User: The target is a bacterial DUF1330 domain-containing protein, and the site spans a helical stretch with neighbouring strands and loops.

Target sequence: MPALVFGNIVAVRNPEGLAEYRRRAASTLEPYGGRFFLRGADIDVLEGDWVPGHVSVVEFPSAEHARRWYRSPEYQELVAVRTGVDLQLVLFEGEEG

Starting antibody Fv: VH: QVQLVESGAEVKKPGSSVKVSCKASGGTSRRFIFSWVRQAPGQGPEWMGGISSLYASTKYAPKFQGRVTITADDFAGTVYMELSSLRSEDTAMYYCAKSKNLIDYVSSDVWGKGTTVTVSS VL: QSVLTQPPSVSAAPGQKVTISCSGSSSNGELGPVSWYQQLPGTAPKLLIYDDDERLSGIPDRFSGSKSGTSATLGITGLQTGDEADYYCGTLDFSLGPRVVFGGGTKLTVL

How do they meet?

Advisor: Numbered sequentially along each chain, VH reaches nonpolar target residues such as V12 and P15, the V51–G53 loop, and charged R22 and D42. VL meets the target's A19 and R23. All structures and binding effects here, however plausible, are computed rather than measured.

User: Trial 1 is VH S29→I + R31→Y + Y55→V. What happens?

Advisor: It is predicted to impair binding severely. VH R31 originally hydrogen-bonds to the backbone of target V51 and P52, S29 grazes V51, and Y55 covers V12 and P15. The variant cannot be placed reliably, leaving the culprit unclear.

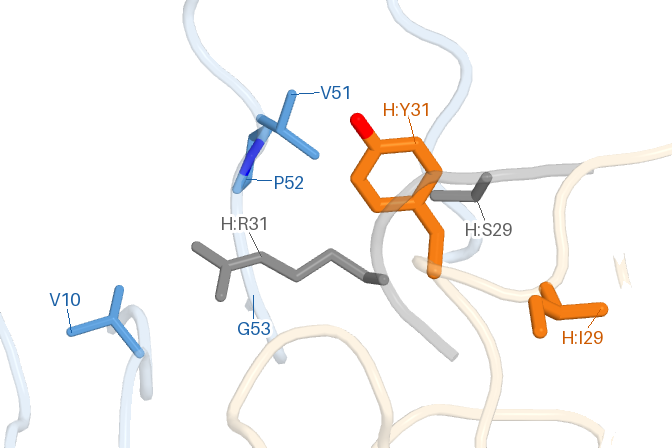
VH R31→Y + S29→I is overlaid on the parent pose near target V51–G53, with old side chains gray, new ones orange and target residues blue. Throughout, dashed lines are the polar contacts of just the one model drawn; the text goes by what most predictions agree on, which may be fewer bonds.

User: And trial 2, VH K100→N + I103→D?

Advisor: Affinity is expected to fall sharply. VH K100's salt bridge to target D42 is removed, and a carboxylate replaces the isoleucine against target L18, R22 and H54. Burying that charge may be costly, though no dependable pose emerges.

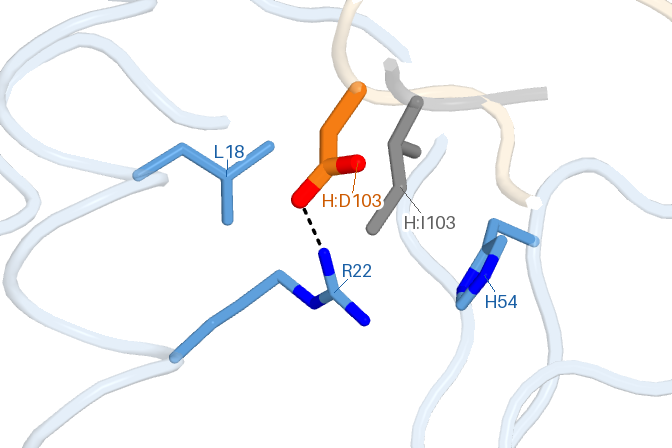
VH I103→D is shown beside target L18, R22 and H54.

User: Trial 3 combines VH N101→Y + I103→L + VL L96→S.

Advisor: This is inferior by the score. Both original VH residues touch target H54, while VL L96 has no lasting contact. Altered shape near H54 may matter, but the new arrangement is uncertain.

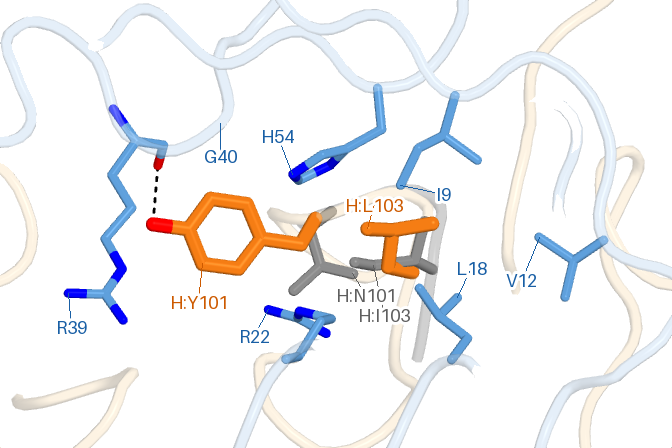
VH I103→L + N101→Y appears near target L18, R22 and H54.

User: What about trial 4, VH K100→E + VL P33→I + G97→S?

Advisor: It is predicted to be very damaging. The original VL residues only brush target R22 and P15, whereas VH K100 pairs with target D42. Glutamate could repel that aspartate, although its placement is unresolved.

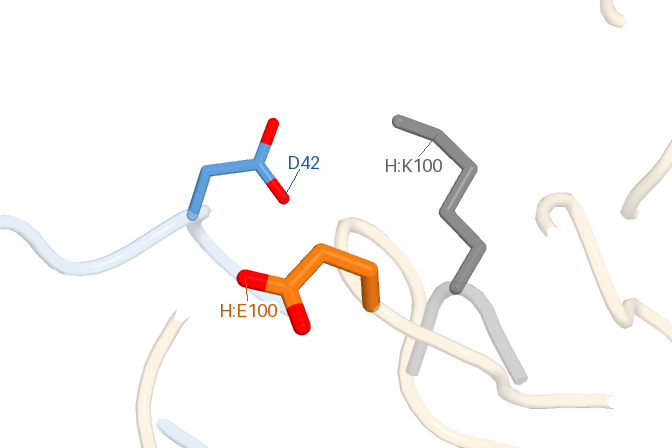
VH K100→E is superimposed on the parent pose beside target D42.

User: Trial 5 is VH Y55→E + L102→M + D104→T.

Advisor: These mutations are expected to reduce affinity. In the parent, VH Y55 lies against target V12 and P15, L102 against G53, and D104 pairs with R22. Losing that salt bridge is one possible cause, with no trustworthy pose to check.

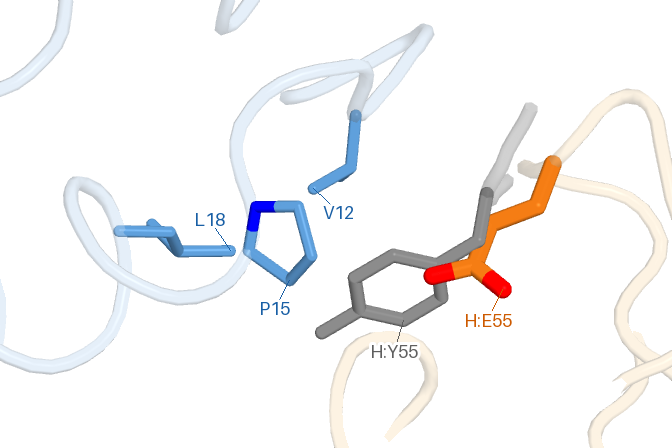
VH Y55→E is drawn with target V12, P15 and L18.

User: How does trial 6, VH R31→N + Y55→E + VL L96→G, fare?

Advisor: It is far superior by the score and becomes the parent sequence. VH N31 keeps the hydrogen bond to target P52's backbone, shedding arginine's other loop contacts. VH E55 still rests on target V12 and P15, and VL position 96 stays unengaged. Elsewhere, VH L54 shifts from target I9 to V10, and VL D51 gains a salt bridge to target R22. The smaller side chains may let the antibody settle differently, but no single mutation can be credited.

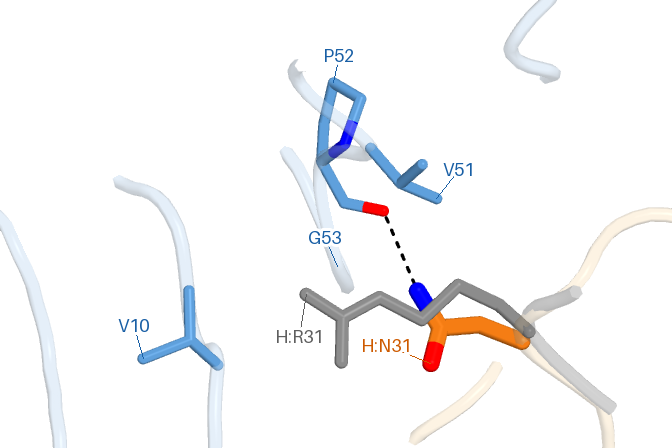
VH R31→N is shown near target V51, P52 and G53.

User: Trial 7 brings VH L54→Y + E55→R + L102→W.

Advisor: Binding is predicted to be greatly impaired. VH L54 and E55 originally sit along target V10, V12 and P15, while L102 skims G53 and H54. Bulkier residues might crowd these surfaces, though their contacts cannot be assigned.

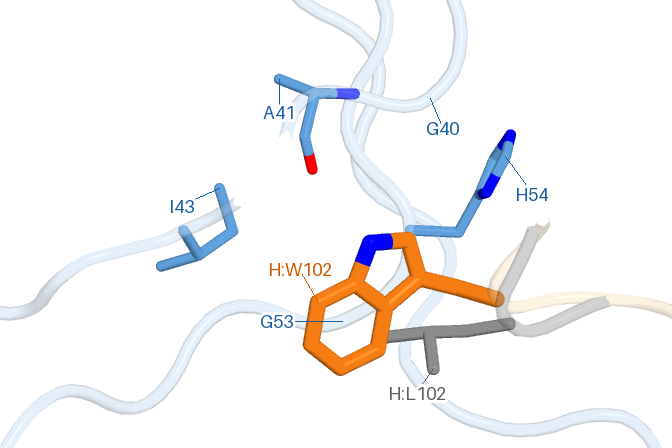
VH L102→W is overlaid on the parent pose near target G53 and H54.

User: And trial 8, VH L54→E + D104→Y?

Advisor: The pair is far inferior by the score, with no reliable pose. It puts charge where leucine meets target V10 and G53 and removes a salt bridge to target R22. Either could hurt.

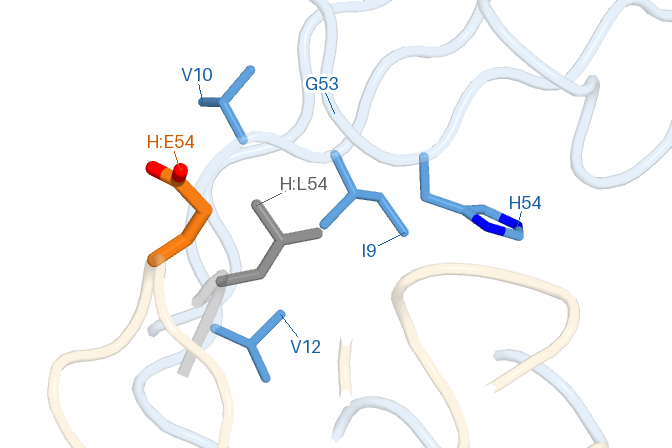
VH L54→E is laid onto the parent pose beside target V10, V12 and G53.

User: Trial 9 is VH E55→Q + D104→R.

Advisor: This is expected to reduce affinity greatly. Glutamine neutralizes the side chain lying on target V12 and P15, and arginine reverses the charge facing target R22. Repulsion there is plausible, but the geometry is uncertain.

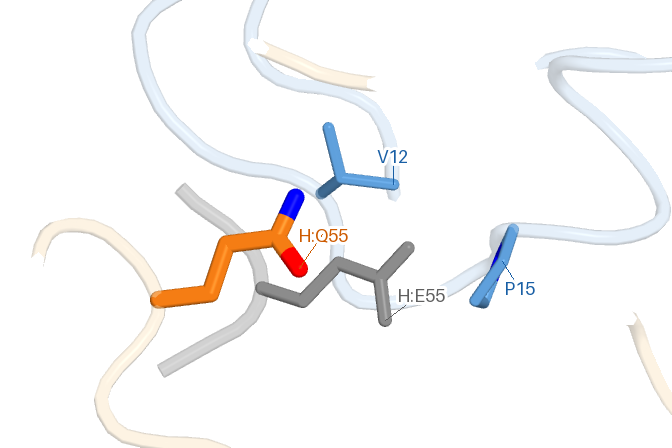
VH E55→Q is superimposed on the parent pose near target V12 and P15.

User: What of trial 10, VH E55→M + K100→R?

Advisor: It is predicted to be highly damaging. Methionine could in principle cover target V12 and P15, and arginine could still pair with target D42. The old contacts therefore don't explain the result, and the new ones are unresolved.

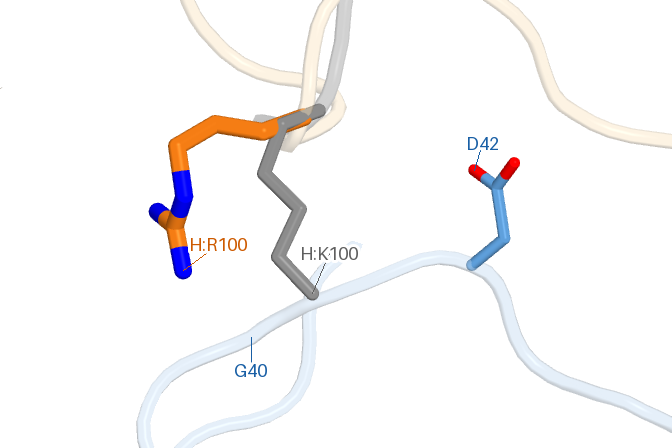
VH K100→R appears with target G40 and D42.

User: Trial 11 pairs VH A56→P + N101→S.

Advisor: The pair is predicted to impair binding substantially. Proline adds contact with target R13, but serine scarcely reaches target H54, where asparagine rested. VH E55 also leaves target P15, and VH D104 lies less closely against R22. Proline may distort its loop, or serine may be too short.

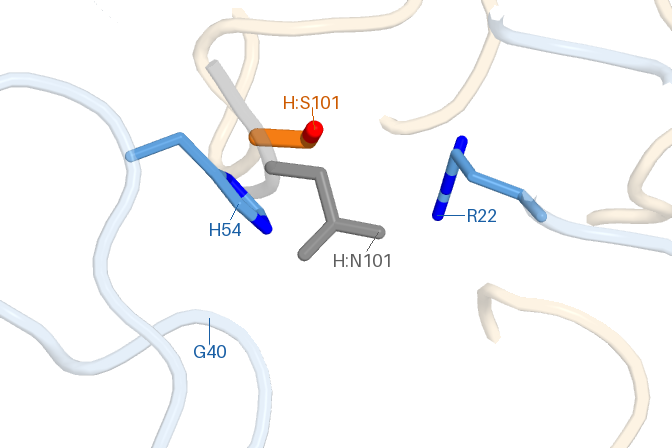
VH N101→S is shown with target R22, G40 and H54.

User: And trial 12, VH L54→I + L102→G?

Advisor: A large reduction in affinity is expected. Isoleucine keeps the backbone hydrogen bond to target V12 and spreads across I9–V12, while glycine gives up a light touch on target G53 and H54. VH R30 loses packing with target V51, as does VH D104 with R22. Glycine may loosen CDR-H3, though its effect is not isolated.

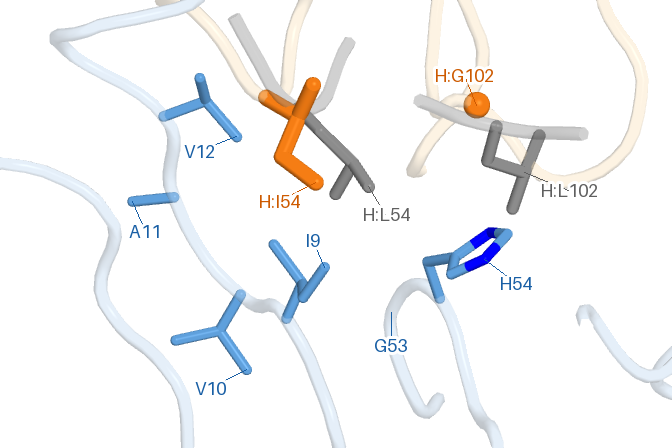
VH L54→I + L102→G is drawn beside target I9–V12, G53 and H54.

User: Trial 13 is VH Y105→F + VL L56→P + R99→H.

Advisor: By the score, it is inferior. None of these positions holds the target before or after, and VL P33 gains contact with target R22, so the contacts offer no explanation.

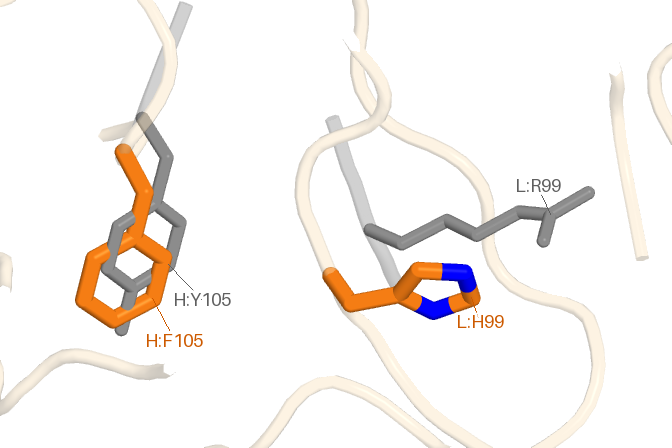
VH Y105→F + VL R99→H is shown with no target residue close enough to draw.

User: What about trial 14, VH N101→H + S108→M + VL P98→E?

Advisor: It is expected to enhance affinity and becomes the parent sequence. VH H101 preserves contact with target H54, and VH position 108 remains unengaged. VL E98 reaches target P15, which proline did not. That added packing may help, although the mutations arrive together.

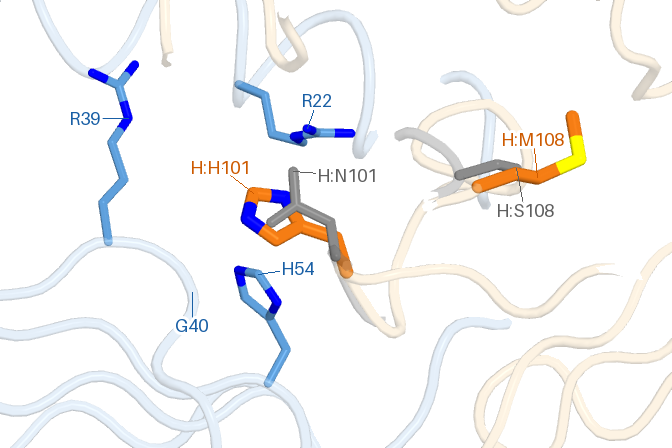
VH N101→H + S108→M appears with target R22, R39, G40 and H54.

User: Trial 15 combines VH K100→T + VL G32→N.

Advisor: This is predicted to be advantageous, and both mutations join the parent sequence. Threonine gives up the salt bridge to target D42. Where glycine made no lasting contact, VL N32 hydrogen-bonds to target A19's backbone and leans on R23. VH N31 adds a hydrogen bond to target V51's backbone, and VH H101 shifts its packing from target H54 to G40 and A41. These gains may outweigh the lost bridge and lost contacts with target G53 and I9.

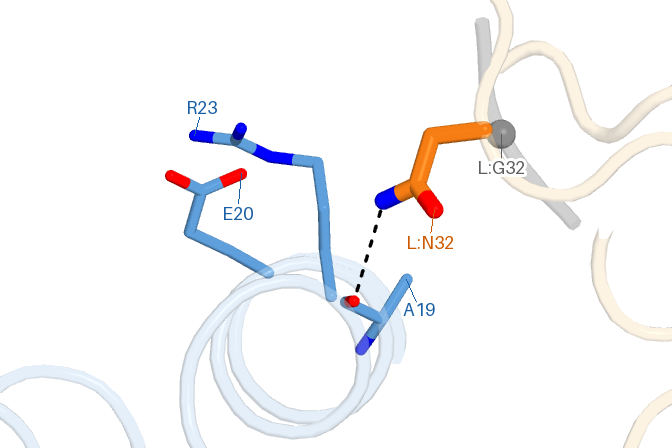
VL G32→N is shown beside target A19, E20 and R23.

User: And trial 16, VH N31→R + L102→F + VL Y50→R?

Advisor: It is far inferior by the score. VH R31 trades hydrogen bonds to target V51 and P52 for contact with G53. Phenylalanine only grazes target H54, whereas leucine fitted against G53 and H54. VL position 50 brushes target R39 either way. VH H101 also leaves target G40 and A41, so poorer loop contacts may outweigh those VH I103 and D104 gain with target R22.

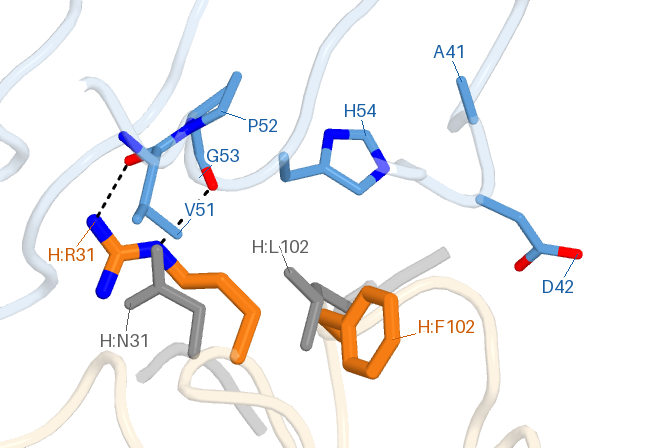
VH N31→R + L102→F is drawn near target V51–H54.

User: Trial 17 is VL N32→D + Y50→R + D51→F.

Advisor: The set is predicted to be strongly damaging. VL D32 gains a salt bridge to target R23 but loses the hydrogen bond to A19. VL F51 touches target R22 without aspartate's charge pairing, and position 50 still skims target R39. VH gains contacts with target D42 and L18 but loses those with G40 and A41, plus a hydrogen bond to V51. The lost polar interactions may be hard to replace.

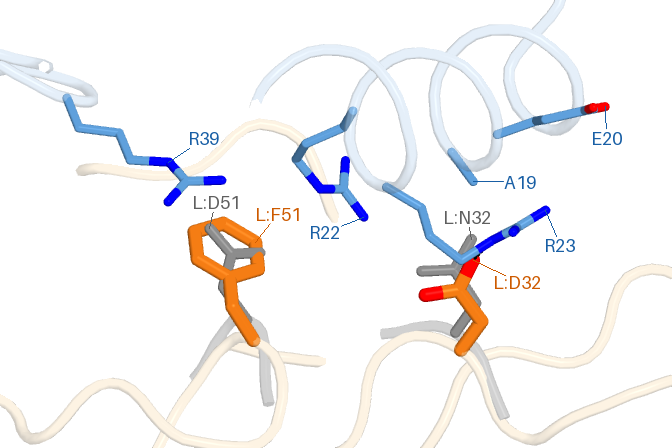
VL N32→D + D51→F appears beside target A19, R22 and R23.

User: Which design is best overall?

Advisor: The trial 15 design, which is far superior to the start by the score and has a confidently predicted interface. It carries VH R31→N + Y55→E + K100→T + N101→H + S108→M and VL G32→N + L96→G + P98→E.

Final design: VH: QVQLVESGAEVKKPGSSVKVSCKASGGTSRNFIFSWVRQAPGQGPEWMGGISSLEASTKYAPKFQGRVTITADDFAGTVYMELSSLRSEDTAMYYCAKSTHLIDYVSMDVWGKGTTVTVSS VL: QSVLTQPPSVSAAPGQKVTISCSGSSSNGELNPVSWYQQLPGTAPKLLIYDDDERLSGIPDRFSGSKSGTSATLGITGLQTGDEADYYCGTLDFSGGERVVFGGGTKLTVL

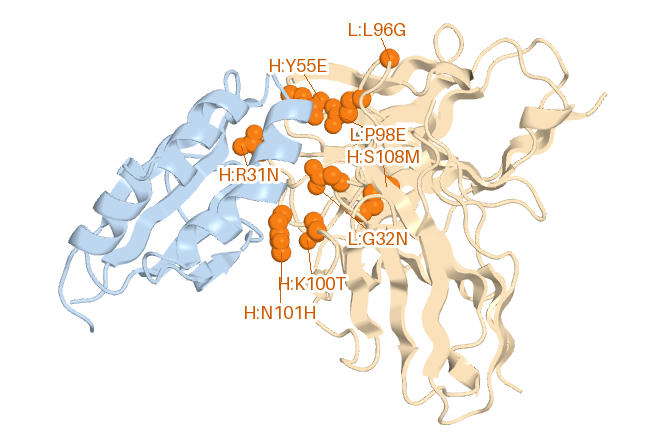
The final complex shows the target in pale blue and the binder in pale orange, with side chains changed from the start as orange spheres.

User: What does this target want from a binder?

Advisor: The predictions favor small amides that hydrogen-bond to the target backbone: VH N31 at V51 and P52, and VL N32 at A19. They also favor acids facing the target's helical arginines, with VL D51 at R22 and VL E30 at R23.

Medium-sized nonpolar side chains suit the strands and adjoining loop. VH L54 meets target V10 and pairs backbones with V12, while VH L102 and I103 cover target H54. VH H101 lies along target G40–D42, and VH E55, VL E98 and aromatic VL F94 gather around target P15. A salt bridge to target D42 appears dispensable.

The predictions disfavor combinations that put aromatics or glycine at VH 102, put charge at VH 54 or 103, or remove the acid at VL 51 or VH 104, although D104 is not among the final contacts. Because every trial combines mutations, each single-position preference remains an inference.